The starting design is a nanobody directed at a GntR C-terminal domain-containing protein from Burkholderiales.

Target sequence: MTSPAAYAQSYRFRVLIEPAGILEPTFRLDVNRIRVCREEQQALVDGAVYEVSPAQIFDANTRLHETIASCSGNAFILDSLRRLNRIRRLMEYRKAVDRDQALRRCKEHLTLVDLLLDGQLEQASDFMRVHLRDAAREKQGAARPGERTR

Starting design: QVQLQESGGGLVQAGGSLRLSCAASGRTNIINTMGWFRQAPGKEREFVAAVYKDGGSTYYADSVKGRFTISRDNAKNTVFLQMNSLKPEDTAVYYCAGSFLFIRTTSESDYSYWGKGTQVTVSS

The predicted pose of the binder on its target:
């Protein structure tokens, strides 16, 4: 069973754990694996995001986030995210994909990876936090016309 | 916006060779993996071979390993399948396929771009 509350909680968990994983004392970037993820995101940005299935977009994005979590050196961070993502797949499967929003998130993934490759871990952590909060807000906010208060 | 066009199919005797080509056009930079699938009459489409964008990593179905060679010319956006020691069991429509994914994949559901296919017939 999926619900708006469960969906919101999944993003709140990700906001708690994914940025923190980048700041783990044992964090060590797997450069080869992250570059493979980057090539997939670059393909999405270059046009594939409008042509491929929602499941393929979800899988590529999930692989990126799990690759980053795997670099934390903390198996509990990775294992918890993997478990969450199996559940999230069911929730995301129910939603229509806004391809323009997906494109924006893929561009953010490129920025995030470039910060990691450049060794800017504090900046990457901060960027991940904003990225996840914006993604969560877009999915909730887009459902209610005129919801924005200034 | 990606088109894939196969060529090189035809009739060949058992033990013979054929070389298939697949030309990609349009937004070809988004294709990170290219490969071949085949479908024999009355059977499901099955994986044959694939190659990554850089041409370095290749992988094959067990039924064709050692007999078929896949290669990729990125400058011409073309993939080749050299098929040697052909058997009647290799008779099928061969499809070129492309994916934005960079992972090893033998599932047709991971490929988003498909050619129309070319017939290969191996007579005994």
């Amino acid at each position: 069973m999926t619900s708006p509350a469960a969906y919101a909680q999944s993003y709140r968990f990700r906001v708690l754990i994914e940025p923190a994983g980048i700041l783990e004392p044992t964090f060590r970037l797997d450069v080869n694996r992250i570059r493979v993820c980057r090539e997939e995101q670059q393909a999405l940005v270059d046009g594939a995001v409008y042509e491929v299935s929602p499941a393929q977009i979800f899988d590529a994005n999930t692989r990126l986030h799990e690759t980053i979590a795997s670099c934390s050196g903390n198996a509990f961070i990775l294992d918890s995210l993997r478990r969450l993502n199996r559940i999230r797949r069911l929730m995301e499967y129910r939603k229509a994909v806004d391809r323009d929003q997906a494109l924006r998130r893929c561009k953010e993934h490129l920025t995030l990876v470039d910060l990691l490759l450049d060794g800017q871990l504090e900046q990457a952590s901060d960027f991940m936090r904003v990225h996840l909060r914006d993604a969560a807000r877009e999915k909730q906010g887009a459902a209610r016309p005129g919801e924005r208060t200034r | 916006q990606v088109q894939l066009q196969e060529s090189g199919g035809g009739l060949v005797q058992a033990g013979g060779s054929l070389r298939l080509s697949c030309a990609a056009s349009g937004r070809t930079n988004i294709i990170n993996t290219m490969g071949w699938f085949r479908q024999a009459p009355g059977k499901e489409r099955e994986f044959v071979a694939a190659v990554y964008k850089d041409g370095g990593s290749t992988y094959y179905a067990d039924s064709v390993k050692g007999r078929f060679t896949i290669s990729r010319d990125n400058a011409k956006n073309t993939v080749f399948l050299q098929m040697n020691s052909l058997k009647p069991e290799d008779t099928a429509v061969y499809y070129c396929a492309g994916s934005f994914l960079f992972i090893r994949t033998t599932s047709e559901s991971d490929y988003s771009y498909w050619g129309k296919g070319t017939q290969v017939t191996v007579s005994s």

All structures and binding effects here are computed, so experiments might show something different. Numbering runs sequentially along each chain and follows no antibody scheme.

The binder sits on a mostly helical surface. In CDR3, Phe100 nestles among the target's Glu40, Leu44, Ala48, Val52, Gln56 and Ala60, while Ser109, Ser112 and Tyr113 supply hydrogen bonds to the target's Gln56 or Glu51. CDR1 covers the neighbouring patch around the target's Asp46.

## Design 1: Arg27Phe + Phe102Leu + Ser109Ala

Arg27 forms a salt bridge with the target's Glu51 and touches its Asp46 and Gly47. Phe102 lies against the target's Val36, Glu39 and Glu40, and the Ser109 backbone bonds to target Gln56. The prediction is reduced binding, so the start remains the working design.

Phe27 makes no lasting contact, and binder Asn29 loses its hydrogen bond to target Asp46. Leu102 packs less widely, while Ala109 keeps the backbone bond. The lost polar contacts may be responsible.

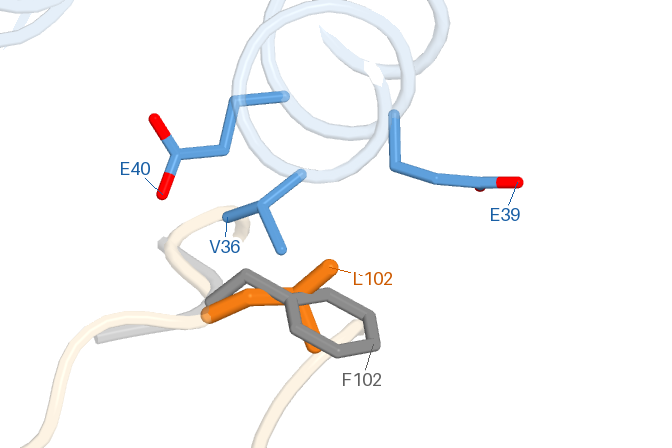
Phe102Leu beside target Val36, Glu39 and Glu40, with the old side chain gray, the new one orange and target residues blue. These views use one predicted model apiece and draw its polar contacts as dashes; some don't hold up in repeat predictions, and the text doesn't count them.

## Design 2: Lys53Ser + Phe100Asn + Tyr113Trp

Lys53 has no steady partner, Phe100 occupies the central patch, and Tyr113 packs against and hydrogen-bonds to target Glu51. Predicted affinity worsens sharply, and the changes are dropped.

The binder cannot be placed reliably. A small polar asparagine probably suits the nonpolar patch poorly, though its effect is not isolated.

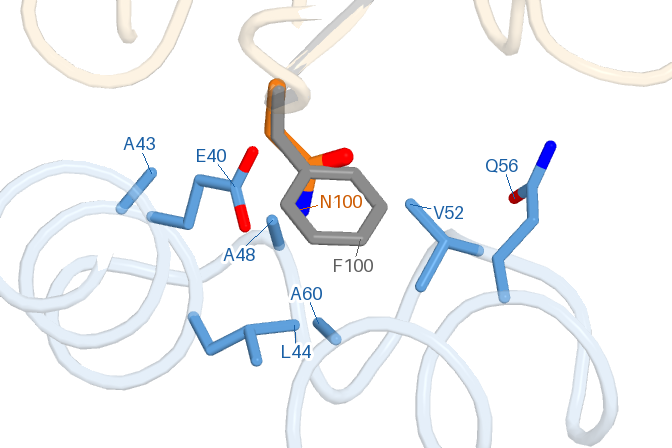
Phe100Asn, overlaid on the earlier pose, among target residues including Leu44, Ala48, Val52 and Ala60.

## Design 3: Gly56Ile

The binder's Gly56, in CDR2, makes no lasting contact with the target. With isoleucine here, predicted binding comes out stronger, and this becomes the working design.

Ile56 also stays clear of the target, although Phe100 now reaches target Ala43. Replacing a flexible glycine may steady the loop, but the contacts offer no direct explanation.

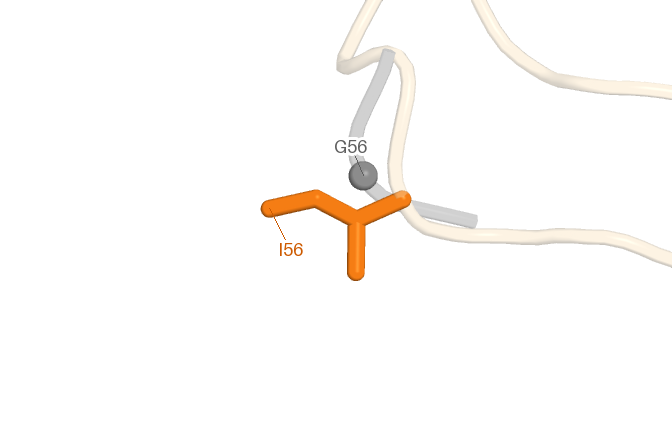
Gly56Ile, with no target residue near enough to draw.

## Design 4: Ile30Val + Phe100Leu + Ser112Met

Ile30 rests on the target's Ala43, Asp46 and Ala48, next to the patch holding Phe100. Ser112 touches target Val52 and hydrogen-bonds to target Gln56. Set against the working design, this variant is computed to be far inferior and is discarded.

No dependable binding geometry emerges. Two nonpolar side chains shrink and a hydroxyl disappears, and any of these could matter.

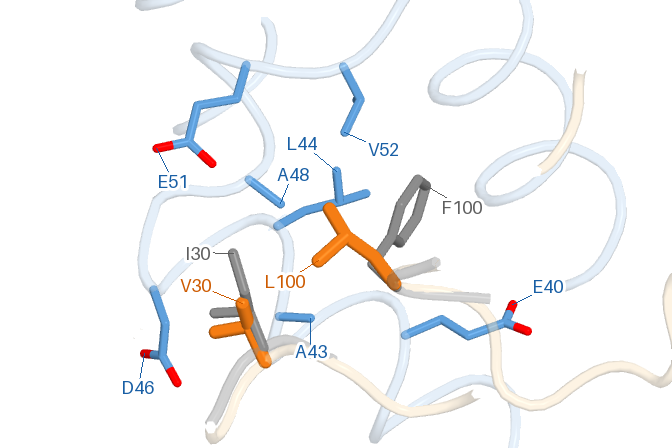
Phe100Leu and Ile30Val, overlaid on the earlier pose, near target Ala43, Leu44, Asp46, Ala48 and Val52.

## Design 5: Leu101Arg

Leu101 lies against the target's Glu40 and Ala60. Modelled with the target, the arginine variant appears to be a much weaker binder, so leucine stays.

Its placement is too uncertain to read contacts from. Despite the acidic residues nearby, a long cation may fit badly so close to the target's Ala60 and Arg63.

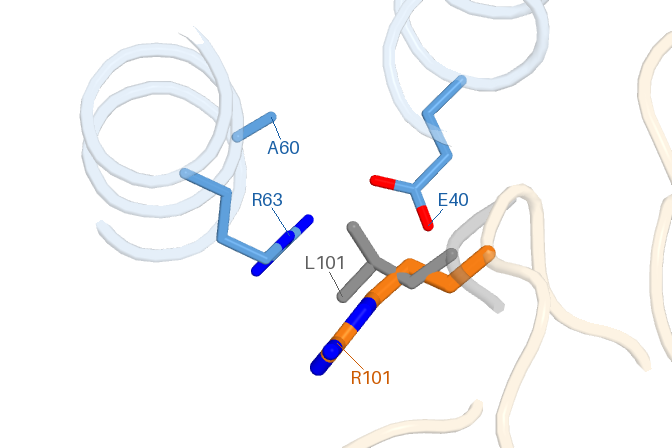
Leu101Arg beside target Glu40, Ala60 and Arg63.

## Design 6: Tyr111Glu

Tyr111 only grazes the target's Gln56. Glutamate here is predicted to make the binder far less sticky toward the target, and it is not kept.

No clear bound arrangement is found, and so slight a contact cannot explain so large a loss. The ring may support the shape of CDR3, or the acidic target surface may repel the added charge.

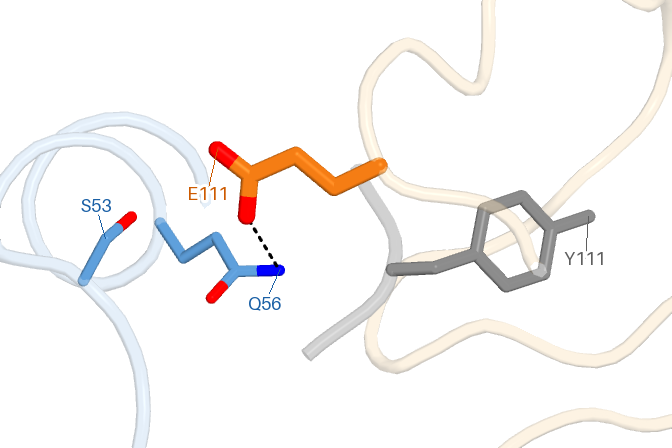
Tyr111Glu near target Ser53 and Gln56.

## Design 7: Asp110Lys

Asp110 sits close to the target's Asp59, another negative charge. The prediction for lysine is enhanced binding, and the change joins the working design.

Lys110 forms a salt bridge with that aspartate, and the binder's Tyr111 gains a backbone hydrogen bond to target Gln56. Turning repulsion into attraction is the likely benefit.

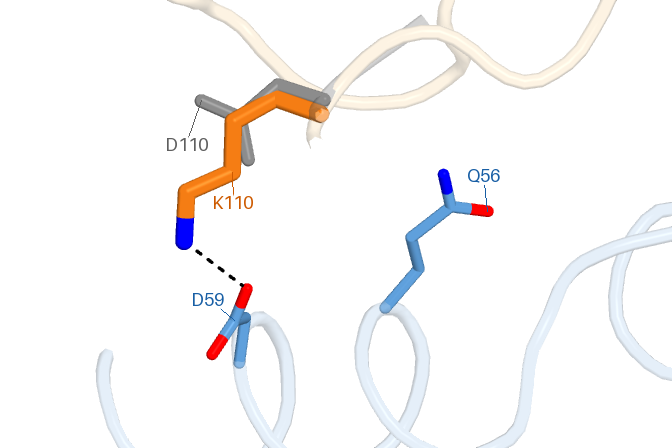
Asp110Lys beside target Gln56 and Asp59.

## Design 8: Ile30His

Ile30 still covers the target's Ala43, Asp46 and Ala48. Modelled affinity worsens with histidine, so isoleucine is retained.

His30 gains a hydrogen bond to target Asp46, but binder Asn29 loses its own, and neither His30 nor Phe100 touches target Ala48. The new polar contact seemingly fails to repay the disturbed packing.

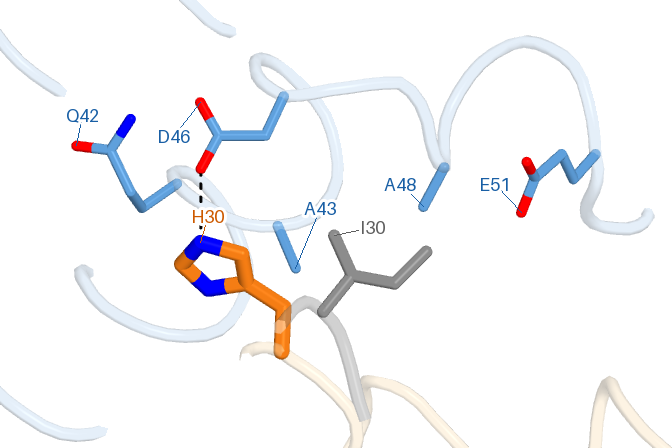
Ile30His among target Gln42, Ala43, Asp46, Ala48 and Glu51.

## Design 9: Ser57Thr + Phe102Leu + Ile103Glu

Ser57 and Ile103 have no steady partners in the working design. Phe102 covers the target's Val36, Glu39 and Glu40, with backbone bonds to target Glu40 and Arg63. With these changes, computed binding comes out stronger, and all three are carried forward.

Glu103 forms a salt bridge with target Arg63, and binder Asn32 bonds to the backbone of target Glu39. Leu102 keeps the Glu40 backbone bond, though it and Leu101 stop packing against that target residue. Thr57 stays out of contact. The charge pair is a plausible contributor, but it is not tested alone.

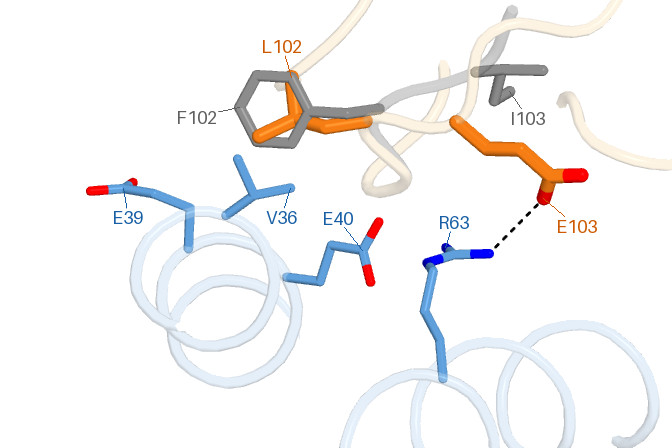
Phe102Leu and Ile103Glu with target Val36, Glu39, Glu40 and Arg63.

## Design 10: Arg104Gly

Arg104 lies in CDR3 without engaging the target. Compared with the working design, the glycine variant is indistinguishable in predicted binding and is not adopted.

Gly104 finds no partner either, which suggests that this side chain contributes little.

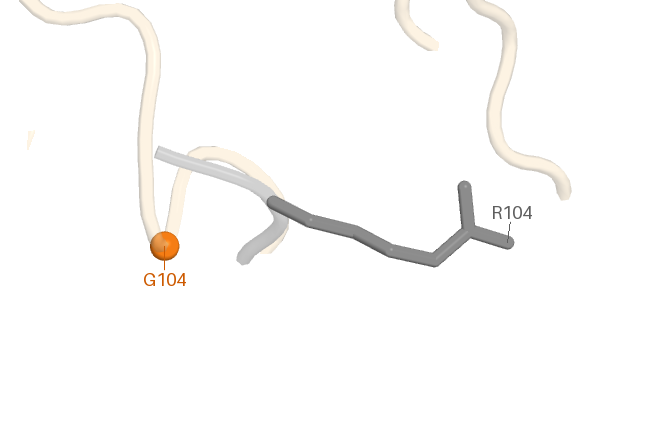
Arg104Gly, with no target residue within drawing range.

## Design 11: Leu101Phe + Glu103Ile + Ser107Asp

Leu101 touches target Ala60, Glu103 pairs with target Arg63, and Ser107 has no lasting contact. In the modelled complex, this variant seems a weaker binder, and it is set aside.

Phe101 spreads across the target's Glu40, Gln56, Asp59, Ala60 and Arg63. However, Ile103 cannot form the salt bridge, Leu102 leaves target Val36, and Asp107 adds a charge with no target partner. Wider contact at one position apparently does not offset the other effects.

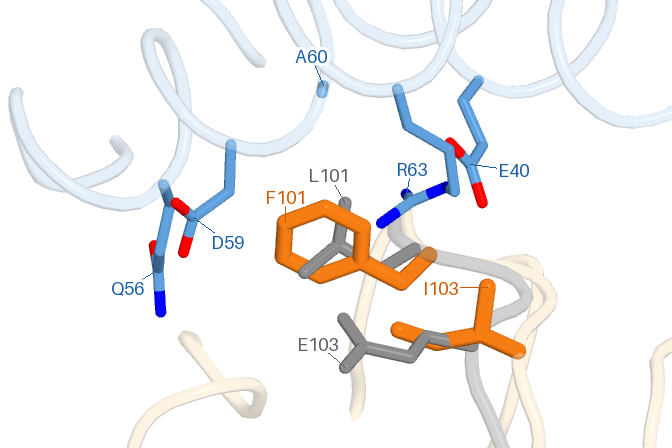
Leu101Phe and Glu103Ile with target Glu40, Gln56, Asp59, Ala60 and Arg63.

## Design 12: Thr33Val

Thr33, in CDR1, has no steady hold on the target. Valine is predicted to leave the binder about as sticky as before, so the working design stands.

Val33 is equally disengaged. Leu101 and Leu102 gain packing against the target's Gln56 and Glu40 respectively, while Asn32 loses its bond to target Glu39. These shifts may cancel.

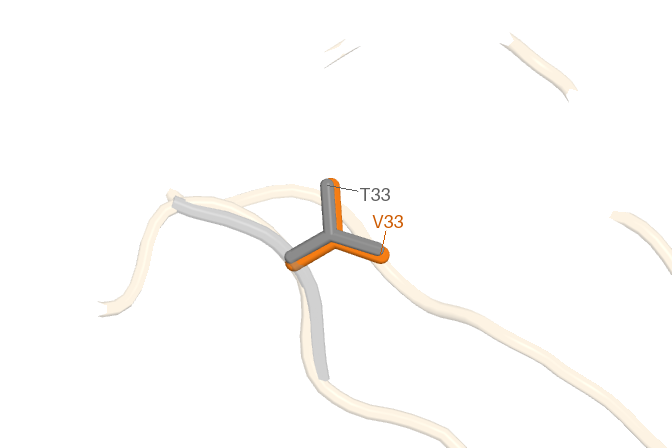
Thr33Val, with no target residue close enough to show.

## Design 13: Ile30Asn + Ser109Ala + Lys110Val

Ile30 sits on the target's Ala43, Asp46 and Ala48, the Ser109 backbone bonds to target Gln56, and Lys110 pairs with target Asp59. The prediction is greatly reduced binding, and none of the changes is kept.

Asn30 hydrogen-bonds to target Glu51 but retains only Ala48 of its old partners, and Phe100 loses that alanine. Val110 gives up the salt bridge, whereas Ala109 preserves the backbone bond. Lost packing and lost charge pairing probably combine.

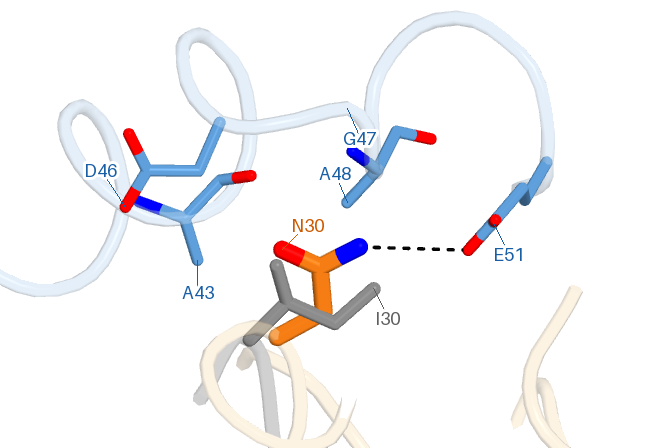
Ile30Asn near target Ala43, Asp46, Gly47, Ala48 and Glu51.

## Design 14: Lys53Tyr

The binder's Lys53 just brushes the target's Glu39. Expected affinity falls steeply with tyrosine, so lysine remains.

Tyr53 does settle against that glutamate, so the contacts do not explain the loss. Lysine may offer longer-range attraction to the acidic helix that a neutral ring cannot.

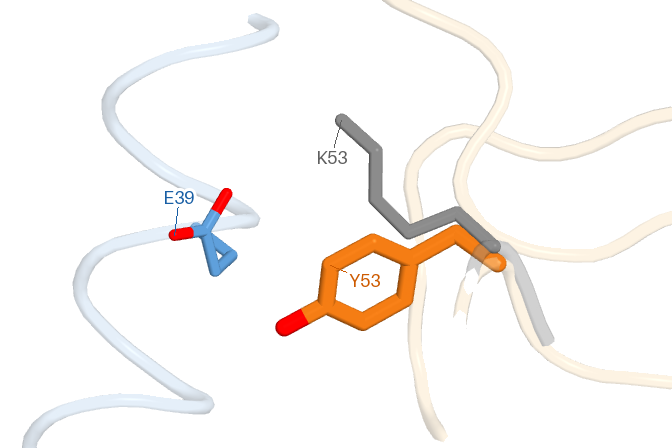
Lys53Tyr beside target Glu39.

## Design 15: Tyr52Arg + Arg104Gly + Thr105Val

None of these three binder residues touches the target consistently. With all three changed, predicted binding comes out stronger, giving a new working design.

Arg52 only skims target Val36, and Gly104 and Val105 stay out of contact. Leu101 and Leu102 now pack against target Glu40, and Glu103 reaches target Val36 while losing its salt bridge. Binder Arg27 also leaves target Gly47. CDR3 may be settling more snugly, but no single change can be credited, and Arg104Gly alone makes little predicted difference.

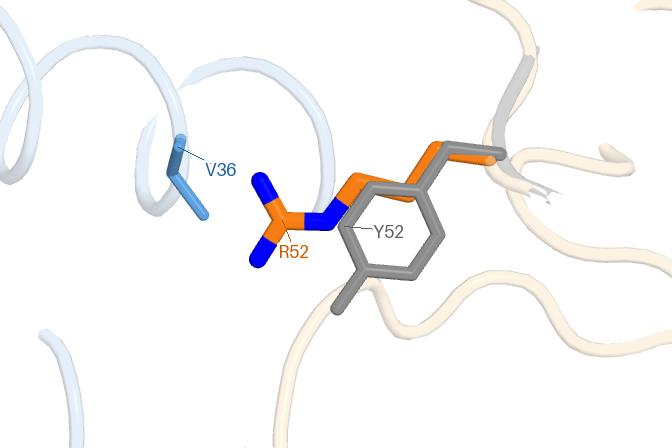
Tyr52Arg near target Val36.

## Design 16: Phe100Tyr

Phe100 is surrounded by the target's Glu40, Ala43, Leu44, Ala48, Val52, Gln56 and Ala60. Against the working design, the tyrosine variant's computed binding is far inferior, and phenylalanine stays.

The variant has no trustworthy docked position. Since only a hydroxyl is added, this largely nonpolar pocket probably lacks the room or a hydrogen-bond partner for it.

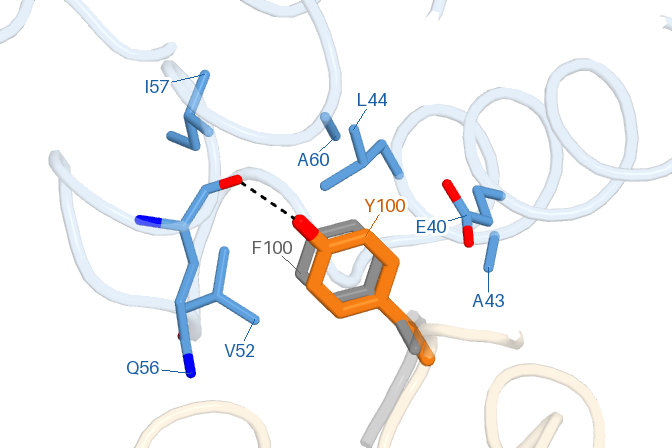
Phe100Tyr among target Glu40, Ala43, Leu44, Val52, Gln56, Ile57 and Ala60.

## The resulting design

The best overall is Design 15: QVQLQESGGGLVQAGGSLRLSCAASGRTNIINTMGWFRQAPGKEREFVAAVRKDGITTYYADSVKGRFTISRDNAKNTVFLQMNSLKPEDTAVYYCAGSFLLEGVTSESKYSYWGKGTQVTVSS

It carries Tyr52Arg + Gly56Ile + Ser57Thr + Phe102Leu + Ile103Glu + Arg104Gly + Thr105Val + Asp110Lys. It is predicted to bind far better than the start, with a confidently modelled interface.

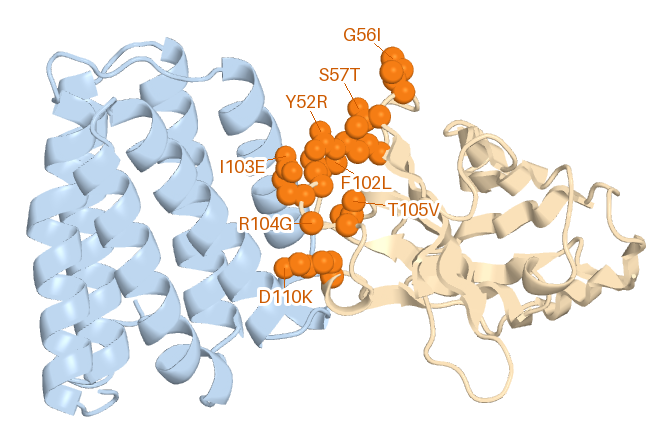
The whole final complex, with the target pale blue, the binder pale orange and side chains that differ from the start as orange spheres.

Against this target, the predictions favor a nonpolar core with a polar rim. The core is the binder's Phe100, supported by Ile30, Leu101 and Leu102. Around it, Ser112 and Tyr113 hydrogen-bond to the target's Gln56 and Glu51, and the backbone at binder positions 102, 103, 109 and 111 holds the target's Glu40 and Gln56.

The predictions also favor lysine at binder position 110, opposite target Asp59. Glutamate at 103 appears suitable, although its salt bridge does not persist. Binder residues with little direct contact matter too, with lysine preferred at 53, isoleucine at 56 and tyrosine at 111. The changes to avoid, by these predictions, are replacing Phe100 even with tyrosine, putting a polar side chain at 30, and introducing tyrosine at 53, arginine at 101 or glutamate at 111.